# Minibinder variants against a TIGR03757 family protein

The target is a TIGR03757 family integrating conjugative element protein from Aggregatibacter actinomycetemcomitans.

Target sequence: MHINKWLLTLSLTSRFVLANSVEIIPSITVYTTQNYSITHPELADQIYYLDSVEQWEDKISHQLSHDPAQAQLQAQQFFNSPDWVNYQNKLKSAYQGIISGWQNGIKKVPAVLFQHPNTEITVVYGETNVLNAKKQWLRWFDTK

Starting binder: QFNTTIRPIVKLSPSLKRDILELAKGFGPVSEGYEVDEFDEEEEDKIIEEFFEAEAEYVRSIR

Predicted starting complex, target first:
């Protein structure tokens, strides 16, 4: 099939715009905890571990002495260390994930959330394989 | 589970407190009707503690 050069240029431009609106690249966000290994995590745009604050706090608390004076000294050493600066950054990220889950109505984990401008937000629950969750979403989207 | 963590002994930096206060605006239990535009430390600490309680409740609910 041959298209003259100016028609080909216009058709390719219009085709690409229409193809972009038809080709589906959903935004993929995973909500999970350390208890669930995520497979094909590279397919997700974001993965949130919603228990990361609790895991960090438990780890640090278990390292503290049962003697209150020693525990206070240990805590001051932790708070003045580079490890504490790194923890504060992880804390910000952990809370961002928790708020995201709440705002998007995530009711349990594991959850794979799909966002696409031309359809409602959807969630696949109970699936740890992001590829499988994406295949489920594509089948659903193809029936719309 | 807040009472079994290091939370009561955690010294939050001023910048982290402000980041948490901004995040709390978007979180239901503590998002109602306030603006973070003053340096009243007691009010800020109260809002932060309410946020910590609310987020822990949410995390428990989704497990």
């Amino acid at each position: 099939m041959h298209i003259n050069k100016w028609l080909l240029t216009l058709s390719l431009t219009s085709r690409f715009v229409l193809a972009n609106s038809v080709e589906i690249i959903p935004s993929i966000t995973v909500y999970t905890t350390q208890n669930y290994s995520i497979t094909h995590p590279e397919l997700a745009d974001q993965i949130y571990y919603l228990d990361s604050v609790e895991q960090w706090e438990d780890k640090i608390s278990h390292q503290l002495s049962h003697d209150p004076a020693q525990a206070q000294l240990q805590a001051q050493q932790f708070f003045n260390s580079p490890d504490w600066v790194n923890y504060q950054n992880k804390l910000k990220s952990a809370y961002q994930g928790i708020i995201s889950g709440w705002q998007n109505g995530i009711k349990k984990v594991p959850a794979v959330l799909f966002q696409h401008p031309n359809t409602e937000i959807t969630v696949v629950y109970g699936e740890t394989n992001v590829l499988n969750a994406k295949k489920q979403w594509l089948r659903w989207f193809d029936t719309k | 589970q807040f009472n079994t963590t290091i939370r009561p002994i955690v010294k939050l930096s001023p910048s982290l407190k402000r980041d948490i206060l901004e995040l709390a605006k978007g979180f239901g239990p503590v998002s109602e009707g306030y603006e973070v535009d003053e340096f009243d430390e007691e009010e800020e600490d109260k809002i932060i503690e309410e946020f910590f309680e609310a987020e822990a409740e949410y995390v428990r609910s989704i497990r």

All structures and binding outcomes here are computed predictions rather than measurements.

## 1. Variant L16Q

What does glutamine do at position 16, in the binder's second helix? L16Q is predicted to weaken binding greatly relative to the starting design, the first parent. L16 rests against target Q88, whereas the variant cannot be placed reliably. A polar amide may be a poor replacement for leucine's nonpolar surface.

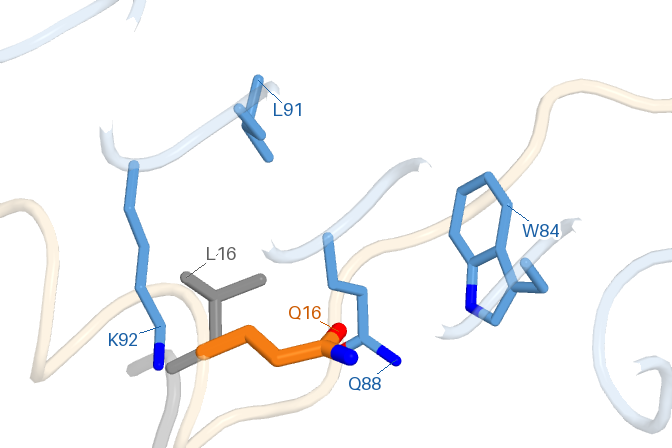
L16Q overlaid on the parent's pose, with the old side chain gray, the new one orange, and target W84, Q88, L91 and K92 blue. The close-ups each come from a single predicted structure, whose polar contacts are dashed; the discussion ignores those that don't recur across predictions.

## 2. Variant L12F/L23Y

How do aromatic rings in the first two helices compare with leucines? L12F/L23Y is far inferior by the score. Binder L12 has no consistent partner, L23 lies against target I99, and the variant's placement is uncertain. Either ring might crowd the interface, but their effects cannot be separated.

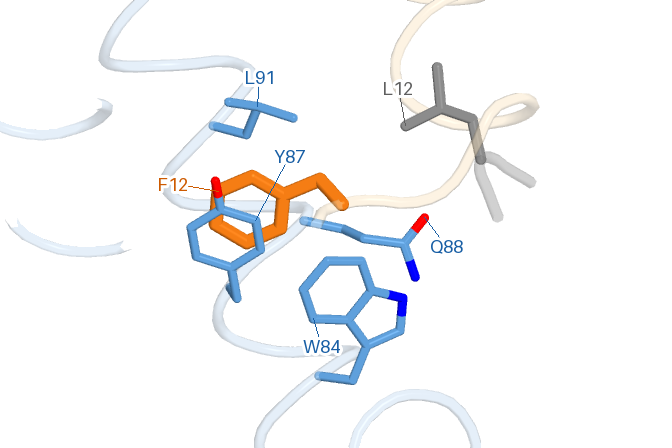
L12F overlaid on the parent's pose, near target W84, Y87, Q88 and L91.

## 3. Variant I62D

What follows from an acid at the end of the third helix? Predicted binding weakens sharply with I62D. Binder I62 nestles against target L50, K107 and K108 and shares a backbone hydrogen bond with V109. Aspartate yields no dependable pose, suggesting that this site needs nonpolar bulk despite its lysines.

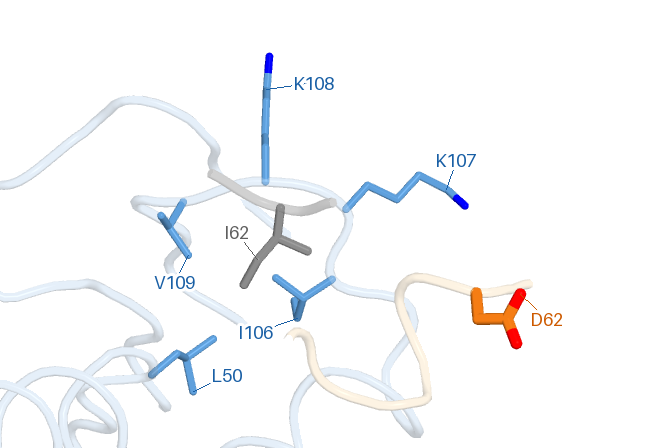
I62D overlaid on the parent's pose, near target L50 and I106 through V109.

## 4. Variant F27K

How does lysine fare in the loop after the second helix? F27K is inferior by the score. The parent's ring meets target I99 and W102, while the variant has no convincing arrangement. A charge probably suits this hydrophobic patch poorly.

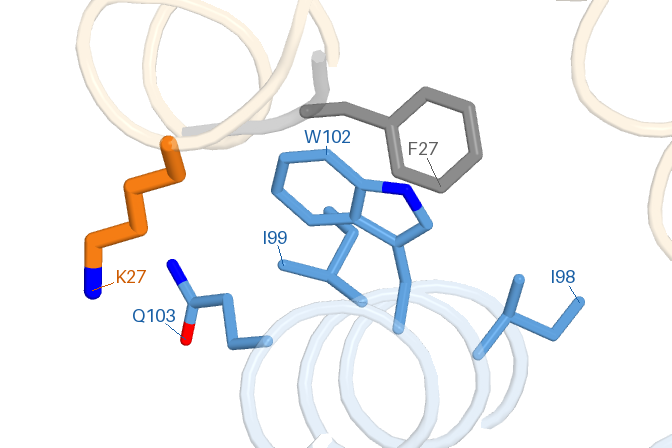
F27K overlaid on the parent's pose, near target I98, I99, W102 and Q103.

## 5. Variant I6M/I62Q

What happens when isoleucines near both ends of the binder change? I6M/I62Q is predicted to weaken binding markedly. In the parent, I6 touches target I60 and I62 occupies the site beside target L50; the variant's contacts are uncertain. Polarity at position 62 is a plausible cause, given I62D, but I6M may contribute.

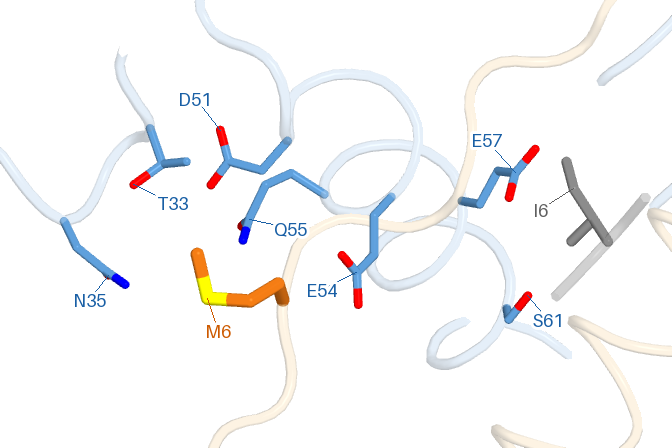
I6M overlaid on the parent's pose, with target residues including E54, Q55, E57 and S61.

## 6. Variant L23E

What does a negative charge do in the second helix? By the score, L23E is inferior to the parent. Leucine contacts target I99, a nonpolar partner that a carboxylate would presumably match less well. No reliable pose emerges to confirm this.

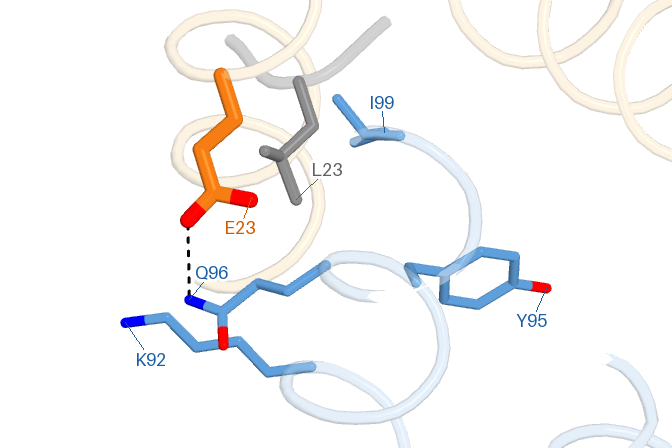
L23E beside target K92, Y95, Q96 and I99.

## 7. Variant F27L

How does leucine compare with phenylalanine at loop position 27? F27L is predicted to weaken binding, and its placement is unresolved. Hydrophobicity alone seems insufficient: target I99 and W102 may prefer the broad face of a ring.

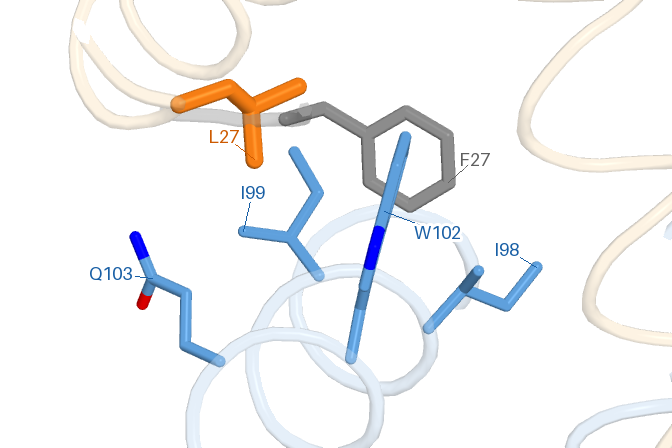
F27L beside target I98, I99, W102 and Q103.

## 8. Variant S13N

What does asparagine do in the loop between the first two helices? S13N is predicted to strengthen binding and becomes the parent. Serine hydrogen-bonds to target Q88, whereas asparagine lies against target F79 and W84.

The pose also shifts. Binder L12 reaches target F79, binder L16 meets W84, and binder S15 takes up a hydrogen bond to Q88, although binder D19 loses its salt bridge to K92. The benefit may come from this wider rearrangement around the target's aromatic rings.

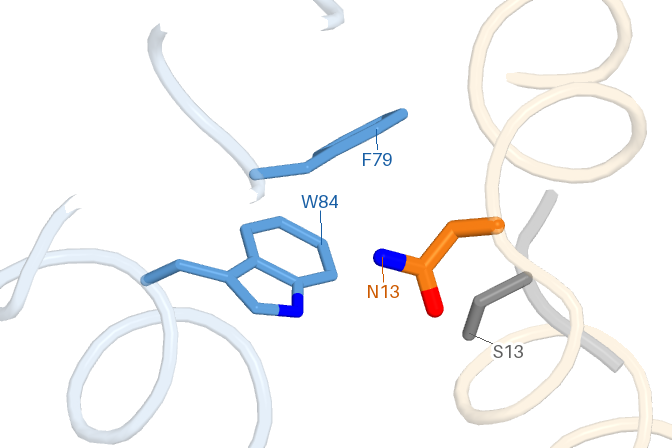
S13N beside target F79 and W84, with the old binder overlaid on the new pose.

## 9. Variant F27P

What is the effect of proline at position 27? F27P is inferior by the score. Packing against target I99 and W102 gives way to a backbone hydrogen bond with Q103. Meanwhile, binder G26 loses its own bond to Q103, and binder L23 leaves target Y95. Every replacement tried here points toward a need for the aromatic ring.

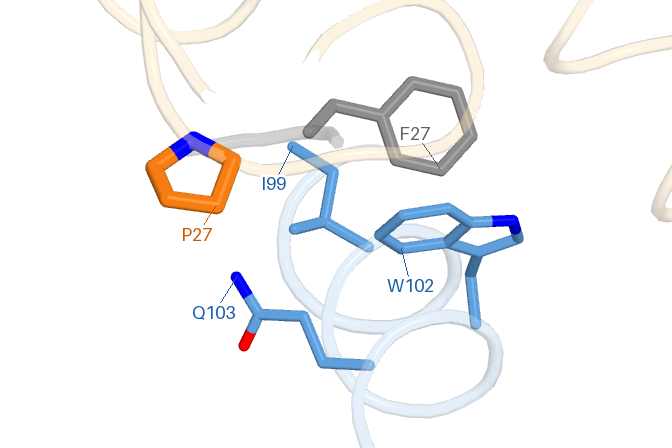
F27P beside target I99, W102 and Q103.

## 10. Variant T5Y

How does tyrosine fare early in the first helix? T5Y leaves predicted binding about the same, so the parent stays. Threonine only grazes target E57, while tyrosine reaches target S61 and L64. Added contact does not necessarily bring an advantage.

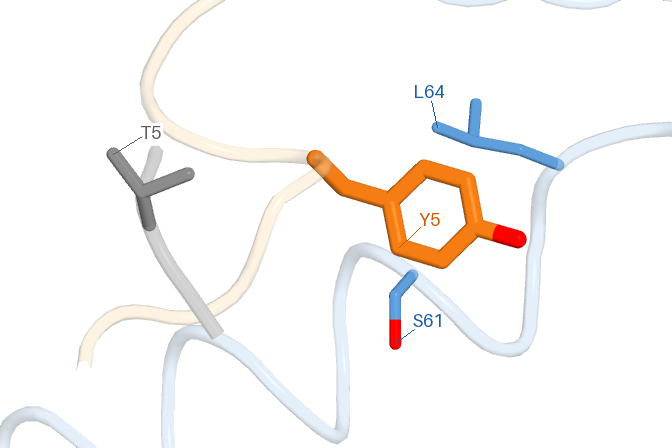
T5Y beside target S61 and L64, with the old binder overlaid on the new pose.

## 11. Variant I9L

Does side-chain branching matter at position 9? I9L is superior by the score and is carried forward. Isoleucine touches target F79; leucine instead meets Q72 and A75. Binder I6 gains target I60 and F79, and binder R7 gains E57, while binder I20 loses Y95. Leucine branches farther from the backbone and generally favors helices, which may help seat the first helix.

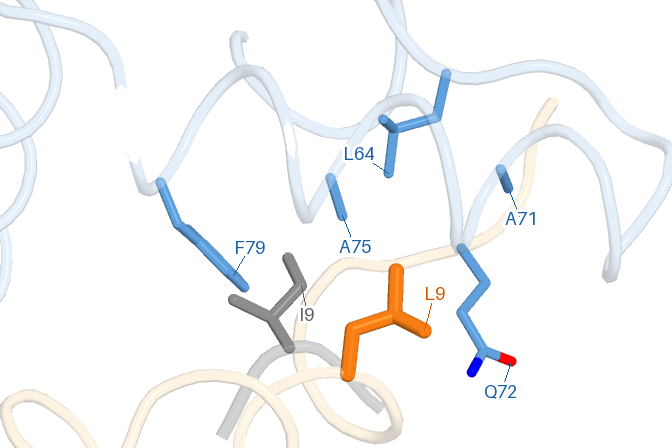
I9L beside target L64, A71, Q72, A75 and F79.

## 12. Variant P8L

What happens when leucine replaces a proline within the first helix? Predicted binding strengthens, and P8L joins the parent. Proline has no persistent contact, but leucine touches target A71. Binder T4 and T5 gain hydrogen bonds to target E57, while the packing just acquired by binder I6 and R7 disappears. Leucine supplies both nonpolar surface and the backbone amide hydrogen that proline lacks, and either could help.

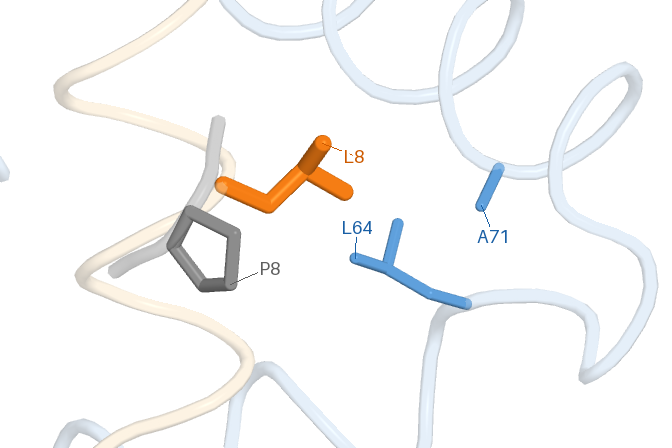
P8L beside target L64 and A71.

## 13. Variant T5A

What does trimming position 5 to alanine do? T5A is about level with the parent by the score and is not kept. The side-chain hydrogen bond to target E57 goes, but the backbone bond and packing against target I60 and S61 remain. Binder L9 also gains target A75. The threonine hydroxyl appears dispensable.

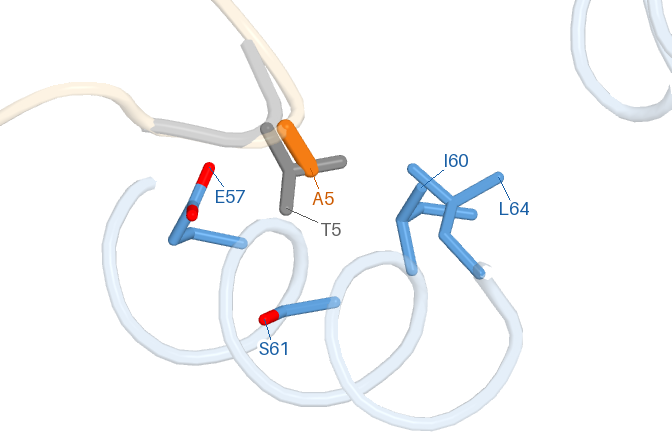
T5A beside target E57, I60, S61 and L64.

## 14. Variant F39L/F51L

How do leucines compare with phenylalanines in a loop and the third helix? F39L/F51L is predicted to strengthen binding, and both substitutions pass into the parent. Loop position 39 has no stable target contact before or after. Position 51 keeps target Y95 but releases I99. Binder F27 gains target I98, while binder L16 and L23 lose target L91 and Y95, respectively. These contacts do not clearly explain the gain, and neither substitution can be credited alone.

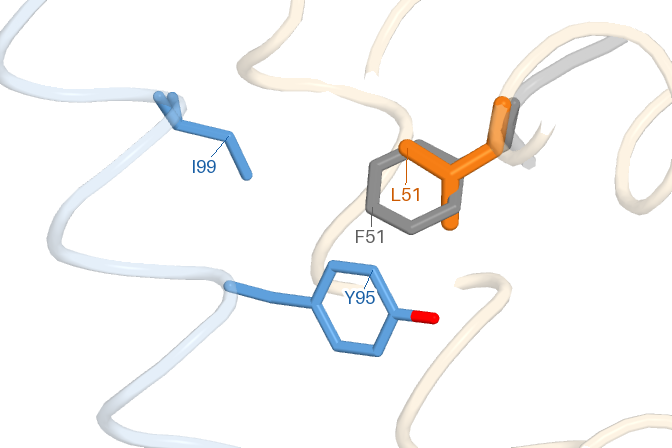
F51L beside target Y95 and I99.

## 15. Variant L12V/S61Y

What comes of a smaller residue in the first helix and a larger one in the third? L12V/S61Y is far inferior by the score. Valine retains leucine's partners, target Q72 and F79, and tyrosine rests against target K107, which serine only brushes. Binder L8 and F52 gain contacts too. The contacts leave this result unexplained, and either substitution could be responsible.

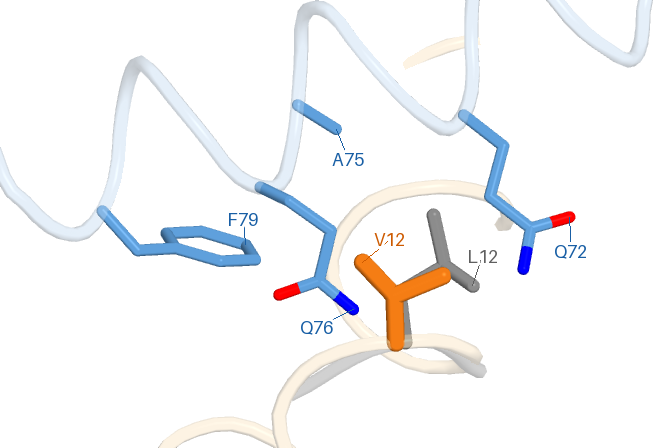
L12V beside target Q72, A75, Q76 and F79.

## 16. Variant L9W/Y58Q

What if the first helix gains an aromatic residue while the third gives one up? L9W/Y58Q is predicted to weaken binding greatly. Position 9 keeps target F79 and trades W56 and A75 for I60, F78, W84 and L91. Binder Y58 lies against target I98, G101 and W102 and hydrogen-bonds to the backbone of G101, W102 and I106; glutamine retains only I98. Losing that network is a likely cost, though tryptophan's bulk may also disturb the first helix.

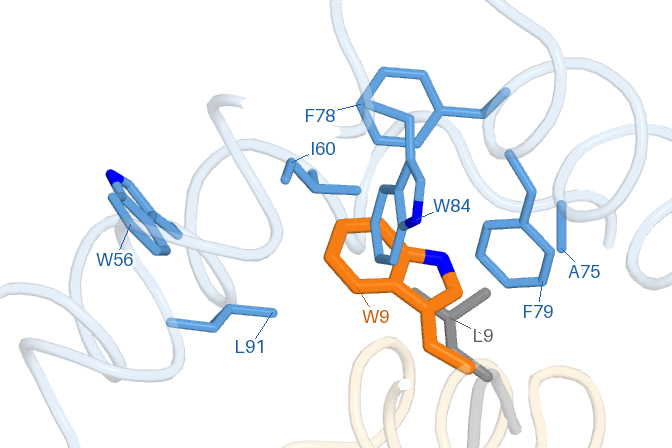
L9W among target W56, I60, A75, F78, F79, W84 and L91.

## 17. Variant I62M

How does an unbranched nonpolar chain fare at position 62? By the score, I62M is far inferior. Methionine still meets target L50, K107 and K108 and adds I106, but loses both the packing and the backbone hydrogen bond with V109. Binder V59 also leaves target I98. Isoleucine's shape may hold the backbone where it can pair with the target loop.

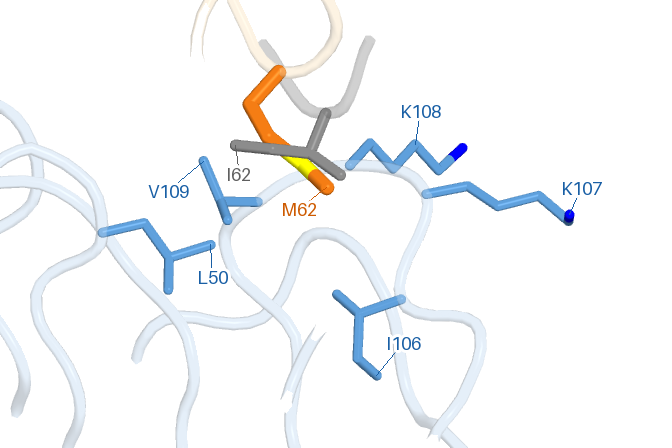
I62M beside target L50 and I106 through V109.

## 18. Variant T5R

What does a long, positively charged side chain do at position 5? T5R weakens predicted binding substantially. Arginine keeps target S61, reaches L64, and hydrogen-bonds to H66 and the S65 backbone. However, contact with target I60 disappears, as do the bonds from binder positions 4, 5 and 6 to target E57. Since alanine is tolerated, losing the backbone bonds probably matters more than losing the hydroxyl.

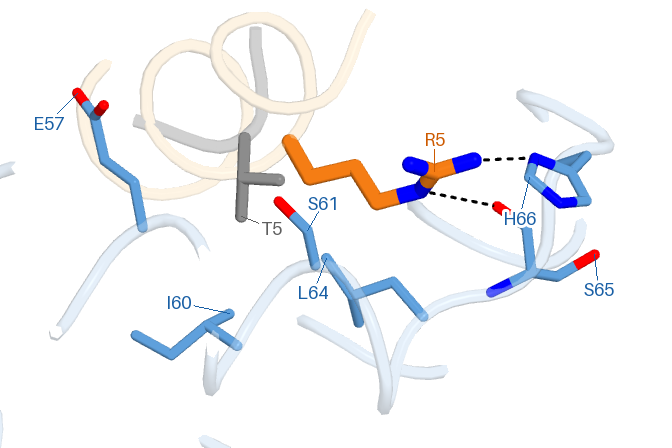
T5R beside target E57, I60, S61, L64, S65 and H66.

## 19. Variant I62V

Does shortening position 62 by one carbon matter? I62V is inferior by the score. Valine preserves contact with target K107, K108 and V109, including the backbone hydrogen bond, but no longer reaches L50. Binder I20 also loses target Y95. Keeping the backbone pairing may explain why the penalty is milder than with methionine.

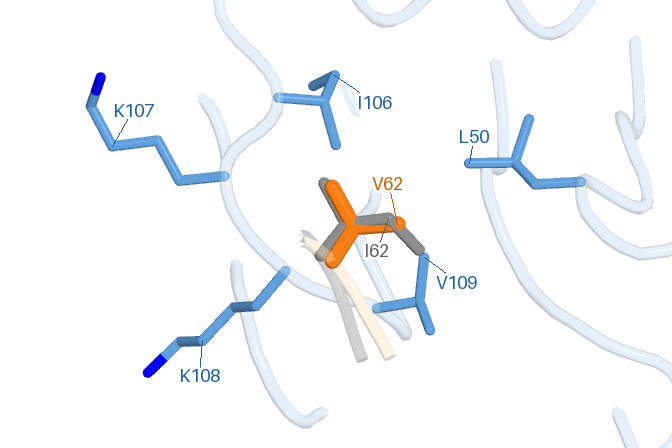
I62V beside target L50 and I106 through V109.

## What the predictions favor

The best design is variant 14, which carries P8L/I9L/S13N/F39L/F51L. It is far superior to the start by the score, and its interface is predicted with confidence.

Final binder: QFNTTIRLLVKLNPSLKRDILELAKGFGPVSEGYEVDELDEEEEDKIIEELFEAEAEYVRSIR

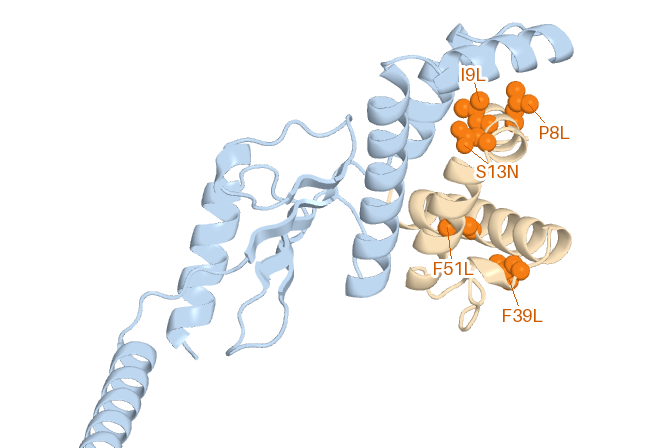
The final complex, with the target pale blue, the binder pale orange, and side chains that differ from the start as orange spheres.

In the binder's first helix, the predictions favor leucines at positions 8 and 9, facing target A71 and the W56, A75 and F79 patch, with asparagine just beyond at 13. The backbone of positions 4 to 6 bonds to target E57, and threonine or alanine at 5 suits that arrangement.

Farther along, they favor phenylalanine at 27 against target I98, I99 and W102, and probably tyrosine at 58, which combines ring packing with hydrogen bonds to the target backbone. Isoleucine at 62 both reaches target L50 and pairs with V109. Leucines at 39 and 51 are supported only together. Binder D19 and R63 add salt bridges to target K92 and E54, though neither is varied.

The predictions disfavor glutamine at 16, glutamate at 23, arginine at 5, removal of the ring at 27, and a charged, unbranched or shorter side chain at 62.